The target is an anti-sigma factor antagonist from Bacteroidales.

Target sequence: MNVTIKEQDGNMVAFLAGSLDTAAAAETEKAMSPLNDVKGKDIIIDCTDLEYISSAGLRIFLGILQNAQTKGGHVYIKGINDKVRAIFAITGFSNIFQFK

Starting nanobody, numbered sequentially along the chain: QVQLVESGGGSAQPGGSLRLSCAVSGSIFDIAMIGWFRQAPGKQRELVARINRKGSIPNYADSVKGRFTISRDNGWNTVYLQSNSLKPEDSAVYYCNVILLDDEDDGIYNYWGQGTQVTVSS

Predicted structure:
């Protein structure tokens, strides 16, 4: 599980690669923690190379959404595969997140 | 146990106003992310407005920005959606949503109300 954070076109983009399972959750949350300091910019979570997400991973995404909303920013999820999309649907969070 | 009580739905003429209310029971009002969503027939449920705990800046869907205002009343543990300049396109069932991240048990709690109908005549 790998996380790369870059600023692109005035947005903060986090690129996720691999499987965000329960074992990877703590390391991934730490790697994504700079997104909690973002102000005045939208956040894109790019999941193009994300193969899987656990409930622990969903909790990380929800924490980012909650924090960004405190600062007036939007969070967008990009590039999810069918397996990850089904996990959002089964857990009831497909409607909570905004997708690009 | 969390309970959501939605009210304030009904019929309006174009250009009219309605005020939707979501009363949130329990002690979670100050720490939860609370929002309004809507679902028109044949469409997916969509975000309308979201506000989280005190001091947060509200977020609005582009389709309602400038017309709808979300606010909170801590005295009544209630979130309001003031819906002005209503259009027939705003007709939908409006749902209150509460999301709580519980750090003690790592739980994710996602609560939906039963919905309140808003109908704007054409």
């Amino acid at each position: 599980m790998n996380v790369t954070i870059k600023e692109q076109d005035g947005n903060m983009v986090a690129f996720l690669a691999g499987s965000l399972d329960t074992a990877a959750a703590a390391e991934t949350e730490k790697a994504m923690s700079p997104l909690n300091d973002v102000k005045g910019k939208d956040i894109i979570i790019d999941c193009t190379d994300l193969e899987y997400i656990s409930s622990a991973g969903l909790r990380i995404f929800l924490g980012i959404l909650q924090n960004a909303q405190t600062k007036g920013g939007h969070v967008y999820i990009k590039g999810i595969n069918d397996k990850v999309r089904a996990i959002f649907a089964i857990t009831g969070f497909s409607n909570i997140f905004q997708f690009k | 146990q969390v309970q959501l009580v939605e009210s304030g739905g009904g019929s309006a003429q174009p250009g009219g106003s309605l005020r939707l209310s979501c009363a949130v029971s329990g002690s979670i009002f100050d720490i939860a992310m609370i929002g309004w969503f809507r679902q028109a027939p044949g469409k997916q449920r969509e975000l309308v407005a979201r506000i989280n705990r005190k001091g947060s800046i509200p977020n609005y869907a582009d389709s309602v920005k400038g017309r709808f205002t979300i606010s909170r009343d801590n005295g009544w543990n209630t979130v309001y959606l003031q819906s002005n300049s209503l259009k027939p396109e705003d007709s939908a069932v409006y749902y209150c949503n509460v999301i709580l991240l519980d750090d003690e048990d790592d739980g994710i709690y996602n609560y939906w109300g039963q919905g309140t109908q808003v109908t704007v005549s054409s």

All structures and effects on binding described here are computed, and none has been tested by experiment.

The first mutant combines F29S, G55Q and I108V, and it ranks far higher than the starting nanobody. In CDR2, where glycine made no steady contact, Q55 lies against the target's Q69 and T70 and hydrogen-bonds to the Q69 backbone. In CDR3, the smaller V108 gives up the target's L62, keeps L58, R59 and F93, and adds a backbone hydrogen bond to S55. Position 29 stays off the interface, while the binder's A32 and N52 gain bonds to the target's Q66. The added polar contacts plausibly help, though no single mutation can take the credit. All three are carried forward.

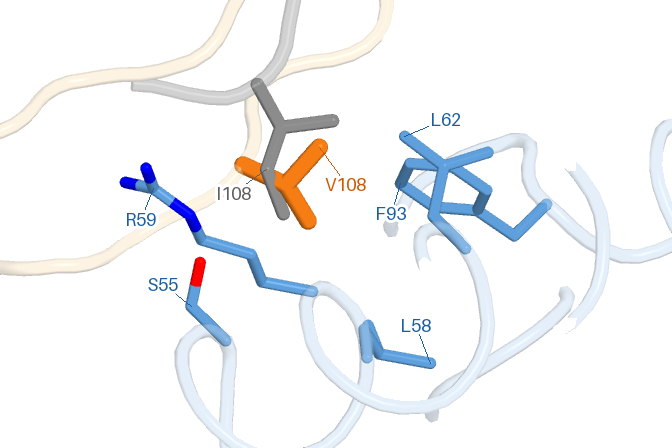
I108V beside the target's S55, L58, R59, L62 and F93, with the old side chain in gray, the new one in orange and target residues in blue. In every panel, a dashed line is a polar contact in that particular model; the description keeps to bonds found in a majority of the models.

With R53K and D106N added, the design comes out ahead in the prediction. Position 53 in CDR2 only grazes the target's Q66, and position 106 in CDR3 only grazes A56 and R59, both before and after. The contacts do not explain the gain, but this becomes the best design so far.

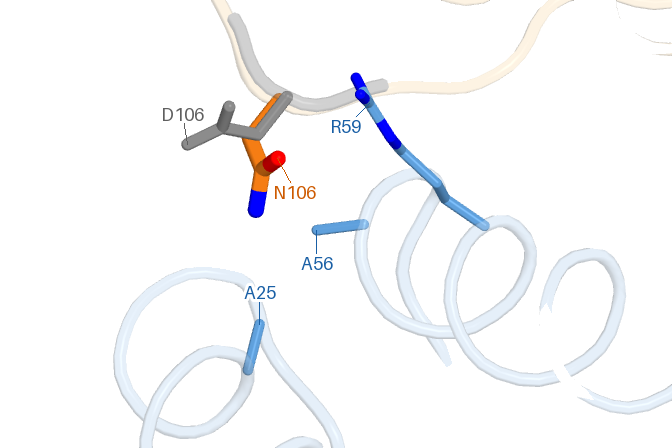
D106N near the target's A25, A56 and R59.

I99L, in CDR3, ranks far worse and is discarded. Both side chains rest against the target's hydrophobic L62, F93 and I96. Leucine has the same atoms as isoleucine but branches farther from the backbone, so the loss may reflect a fit to this patch that depends on exact shape.

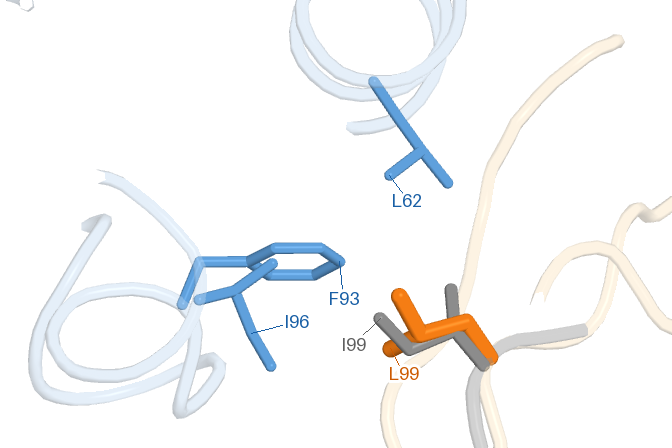
I99L with the target's L62, F93 and I96.

The pair K54H and L101W falls far behind the best design so far. H54 sits against the target's Q66 as lysine did, and W101 extends leucine's contact with R59 to L62. Elsewhere, the binder's N52 loses its hydrogen bond to the target's Q69, and N110 loses one to the T91 backbone. The bulky tryptophan may gain its extra contact by shifting the rest of the interface.

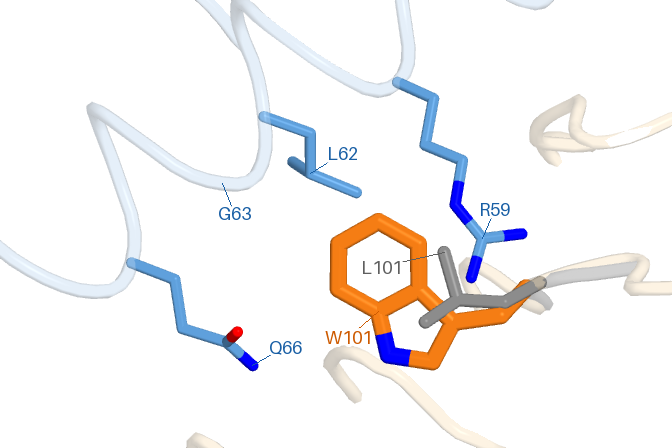
L101W among the target's R59, L62, G63 and Q66.

Combining M33T with N52D also gives a much lower rank. M33 in CDR1 lay across the target's L65 and Q66, whereas the short threonine hardly reaches Q66. N52 in CDR2 hydrogen-bonded to Q69 and to both the backbone and side chain of Q66, and D52 keeps none of these bonds. Aspartate lacks the amide's ability to donate a hydrogen bond, which could matter here, although the lost methionine contact may contribute too.

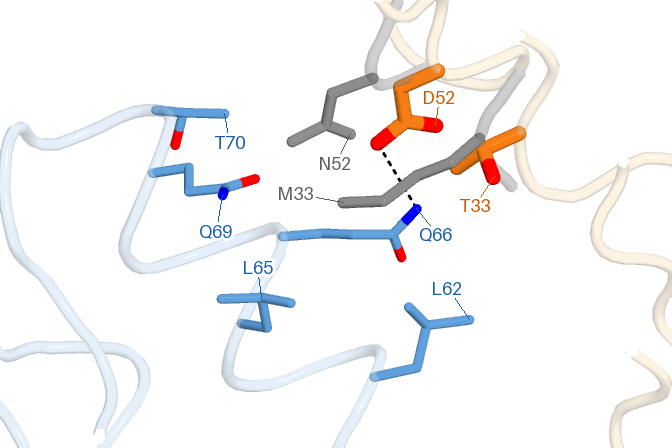
N52D and M33T facing the target's L62, L65, Q66, Q69 and T70.

A CDR3 mutant carrying I99Y, L101I and N110S ranks far lower. The model cannot place it reliably on the target, so its contacts are unknown. It puts a large ring where I99 fitted the hydrophobic patch, and it shortens N110, which touched the target's F93 and hydrogen-bonded to the backbone of T91 and G92. Either could be disruptive, as could reshaping L101 beside the target's R59.

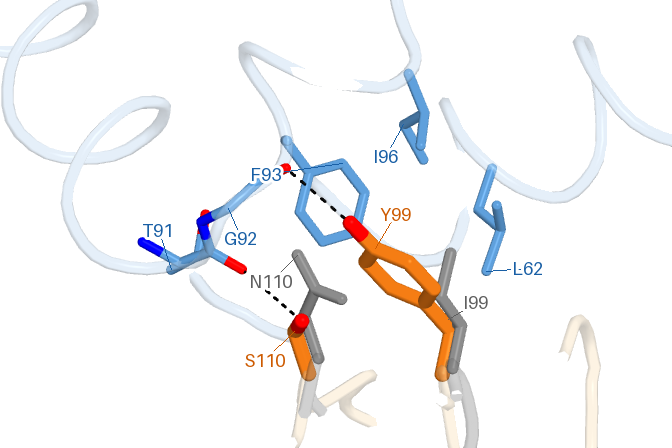
I99Y and N110S with the target's L62, T91, G92, F93 and I96.

D103S, N106D and V108I together come out well behind in the prediction. The binder's D103 formed a salt bridge with the target's R59, which neutral serine only brushes. The other mutations restore starting residues: D106 makes a backbone hydrogen bond to R59, and I108 regains the target's L62 but loses the bond to S55. Losing the charge pair is a likely cost, but it cannot be separated from these reversions.

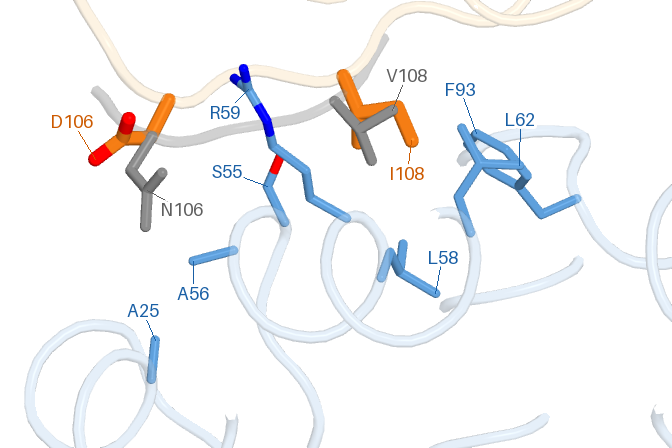
V108I and N106D near the target's A25, S55, A56, L58, R59, L62 and F93.

The mutant with V108T, Y109L and N110F ranks much worse. No dependable arrangement of the complex emerges. Threonine brings a hydroxyl to where valine met the target's nonpolar L58 and F93, and phenylalanine has no side-chain group to replace the hydrogen bonds of N110. These seem likelier causes than the change at Y109, which had only a glancing contact with the target's S55.

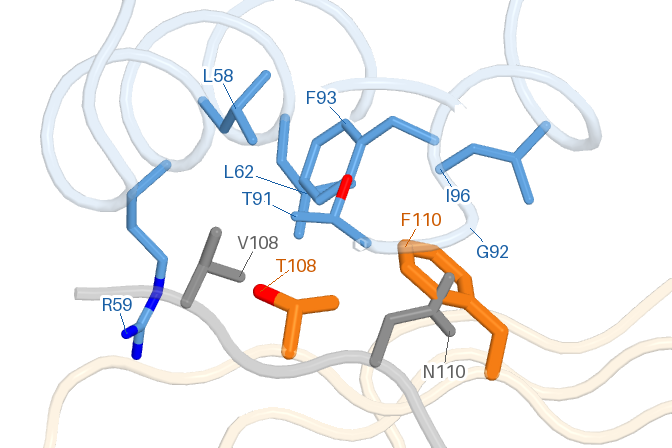
V108T and N110F with the target's L58, R59, L62, T91, G92, F93 and I96.

On its own, N110Q drops the design far down the ranking. Again the binder's placement is uncertain. Glutamine keeps the amide and adds just one methylene group, which suggests that asparagine's length matters for reaching the backbone of the target's T91 and G92 while staying against F93.

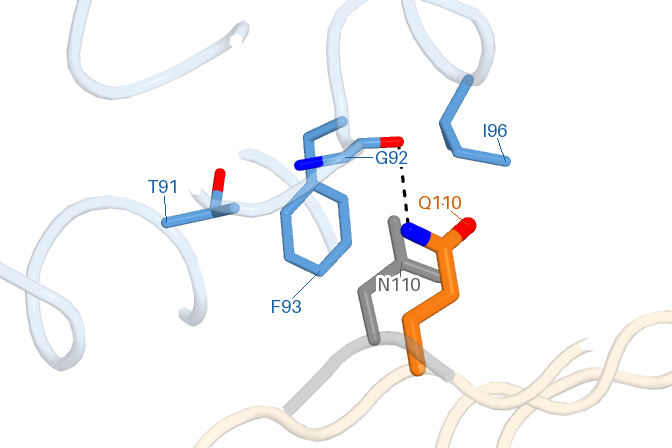
N110Q beside the target's T91, G92, F93 and I96.

N110E likewise ranks far below the best design so far. It too yields no trustworthy model of the complex. Glutamate has the extra length and also a negative charge, a poor partner for backbone carbonyls. Since neutral glutamine fares badly as well, charge is unlikely to be the whole explanation.

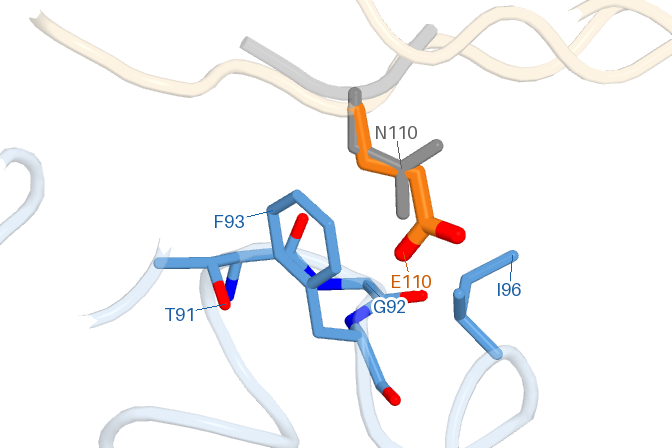
N110E, laid onto the earlier design's pose, with the target's T91, G92, F93 and I96.

For K54N, L101V and N106I, the prediction is much worse. Lysine leaned on the target's Q66, but the shorter N54 only skims Q66 and T70. V101 still meets the target's R59, and I106 remains peripheral, yet the neighboring G107 loses its backbone hydrogen bond to R59. Branching close to the backbone at 101 and 106 may alter how the CDR3 loop sits.

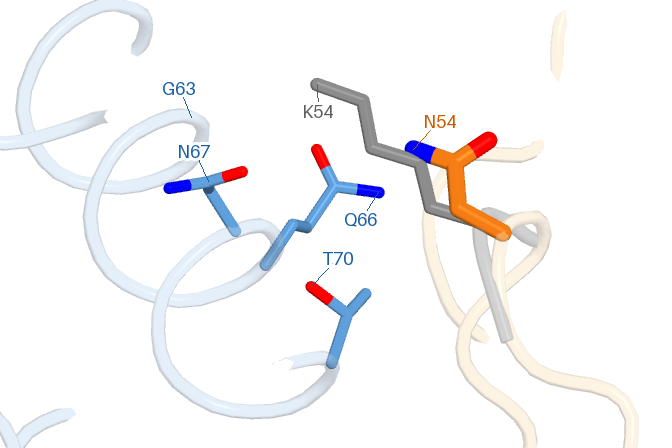
K54N near the target's G63, Q66, N67 and T70.

A32G, in CDR1, leaves the design far behind. Its backbone hydrogen bond to the target's Q66 survives, and the losses appear in CDR2: N52 and Q55 no longer bond to the target's Q69, and K54 leaves Q66. Glycine makes a backbone more flexible, so alanine's methyl group may help keep the neighboring loops in position.

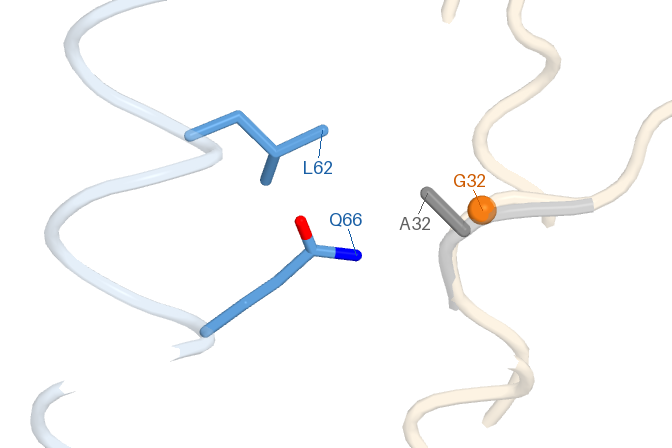
A32G with the target's L62 and Q66.

Changing N59H, I99M and L101W at once ranks far lower. The model settles on no clear binding geometry. The binder's N59 had only a faint contact with the target's Q69, so suspicion falls more on the flexible methionine replacing I99 at the hydrophobic patch and on the large tryptophan beside the target's R59.

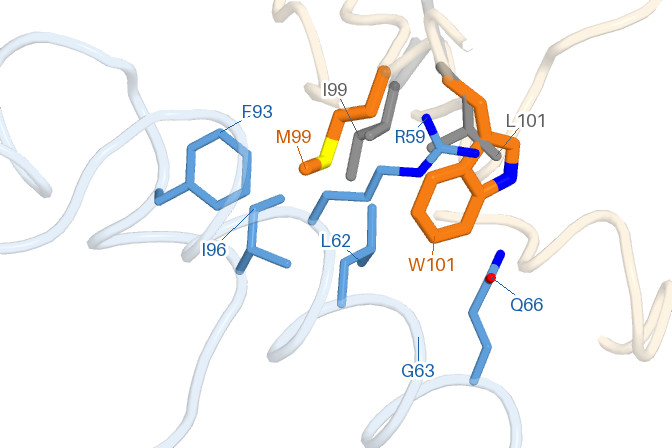
I99M and L101W with the target's R59, L62, G63, Q66, F93 and I96.

R50Q, in CDR2, ranks better and becomes the best design so far. Arginine was only marginally in contact with the target's Q69 and I96, and glutamine just grazes Q69. The new interaction comes from the binder's N59, which now hydrogen-bonds to Q69. Removing a long, charged side chain that contributed little may leave room for that bond.

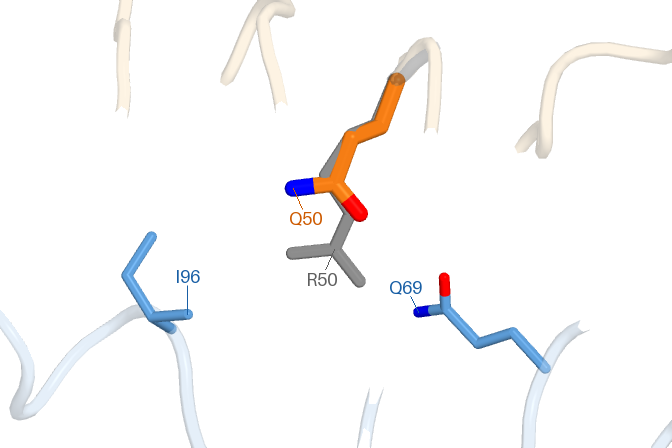
R50Q near the target's Q69 and I96.

K54H alone ranks about level with that design and is not adopted. Histidine keeps the contact with the target's Q66 but lacks the hydrogen bond that lysine now makes to N67, so that bond appears dispensable. The result also points to L101W as the main problem in the earlier K54H and L101W pair, although that mutant still had R50.

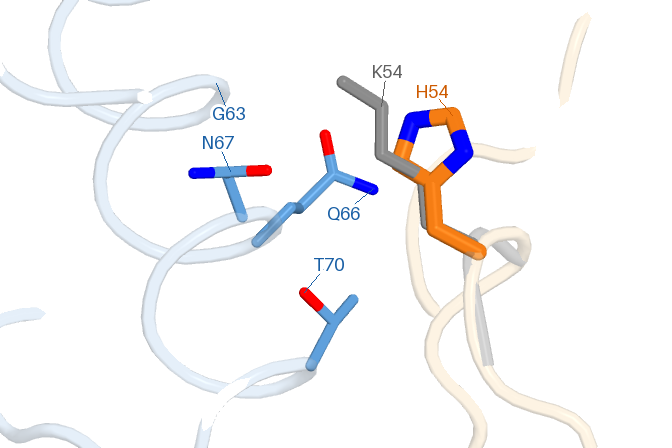
K54H among the target's G63, Q66, N67 and T70.

The CDR2 combination Q50H, N52P and K54R comes out far behind. H50 makes no lasting contact, and R54 only brushes the target's N67. Proline still touches the target's Q66 but makes none of asparagine's hydrogen bonds, and the binder's Q55 loses its hold on Q69. As with N52D, the drop accompanies loss of the bonds at position 52, though neither mutant isolates that effect.

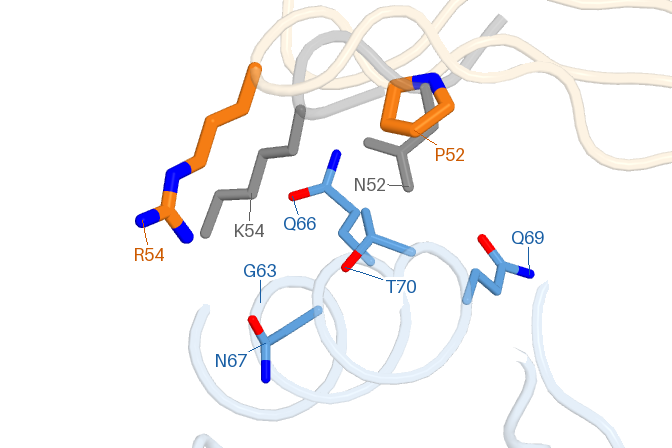
N52P and K54R with the target's G63, Q66, N67, Q69 and T70.

Pairing N59E with N106F lowers the rank sharply. The binder's E59 rests against the target's Q69 without asparagine's hydrogen bond, while F106 merely skims T22, S55, A56 and R59. The binder's N52 also loses its bonds to the target's Q66, and M33 leaves L65. The ring seems to find little to bury itself against, while the polar network around CDR2 weakens.

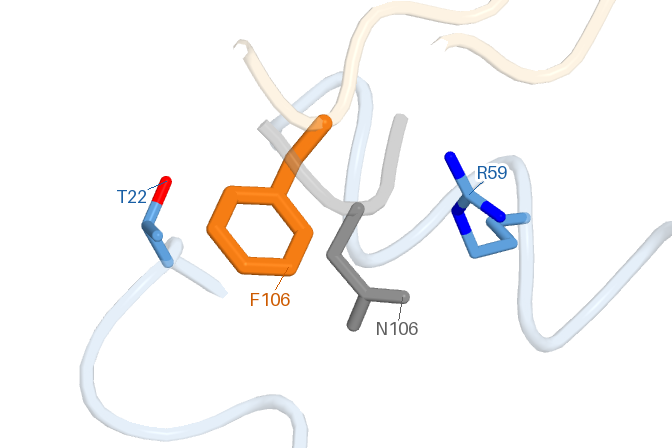
N106F near the target's T22 and R59.

With Q55G, I99V and E104R, the design ranks lower and is set aside. Glycine gives up the hydrogen bond to the target's Q69 backbone and only grazes T70. The shorter V99 keeps the target's L62 and F93 but not I96, and framework residue W112 loses its contacts with G92 and I96. Position 104 stays away from the target with either charge, so the trimmed side chains at 55 and 99 are the likelier causes.

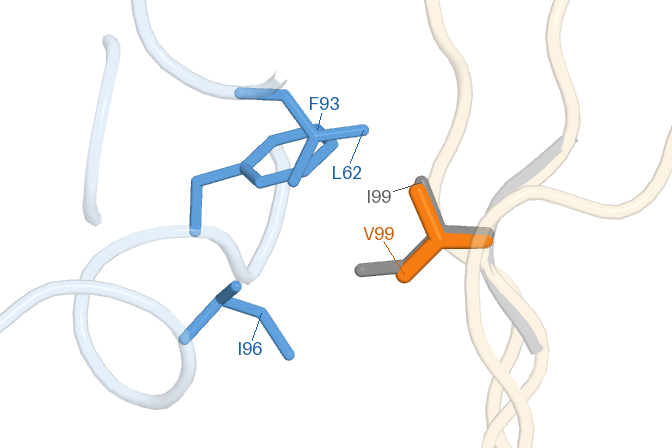
I99V with the target's L62, F93 and I96.

The best design overall is the R50Q mutant, which carries F29S, R50Q, R53K, G55Q, D106N and I108V. It ranks far above the start, and its interface is predicted with confidence.

Final sequence: QVQLVESGGGSAQPGGSLRLSCAVSGSISDIAMIGWFRQAPGKQRELVAQINKKQSIPNYADSVKGRFTISRDNGWNTVYLQSNSLKPEDSAVYYCNVILLDDEDNGVYNYWGQGTQVTVSS

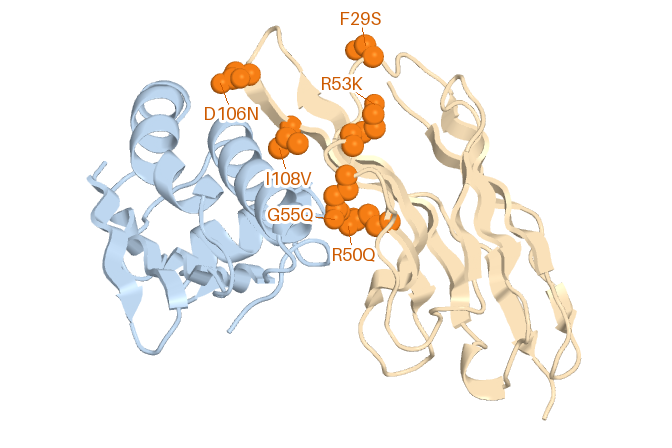
The final complex, with the target in pale blue, the binder in pale orange and the side chains that differ from the start as orange spheres.

Against this target, the predictions favor closely fitted nonpolar side chains over the surface formed by L58, L62, F93 and I96. On the binder, that means isoleucine at 99, where even leucine ranks far worse, and valine at 108, supported by framework residues F37 and W112. Binder position 110 favors asparagine, short enough to sit against the target's F93 while bonding to the G92 backbone. The target's R59 is met by the acidic D103, by L101, and by the backbone of D102 and G107.

Along the target's helix from L65 to T70, the predictions favor neutral amides at binder positions 52, 55 and 59, which hydrogen-bond to Q66 or Q69. A32 and M33 support them from CDR1, glutamine is preferred to arginine at 50, and position 54 accepts lysine or histidine. The changes to avoid are lengthening N110, reshaping I99 and putting glycine at 32. Judging from combined mutations, it also seems best to avoid bulky rings at 101 and 106, acids at 52 and 59, and loss of the charge at 103.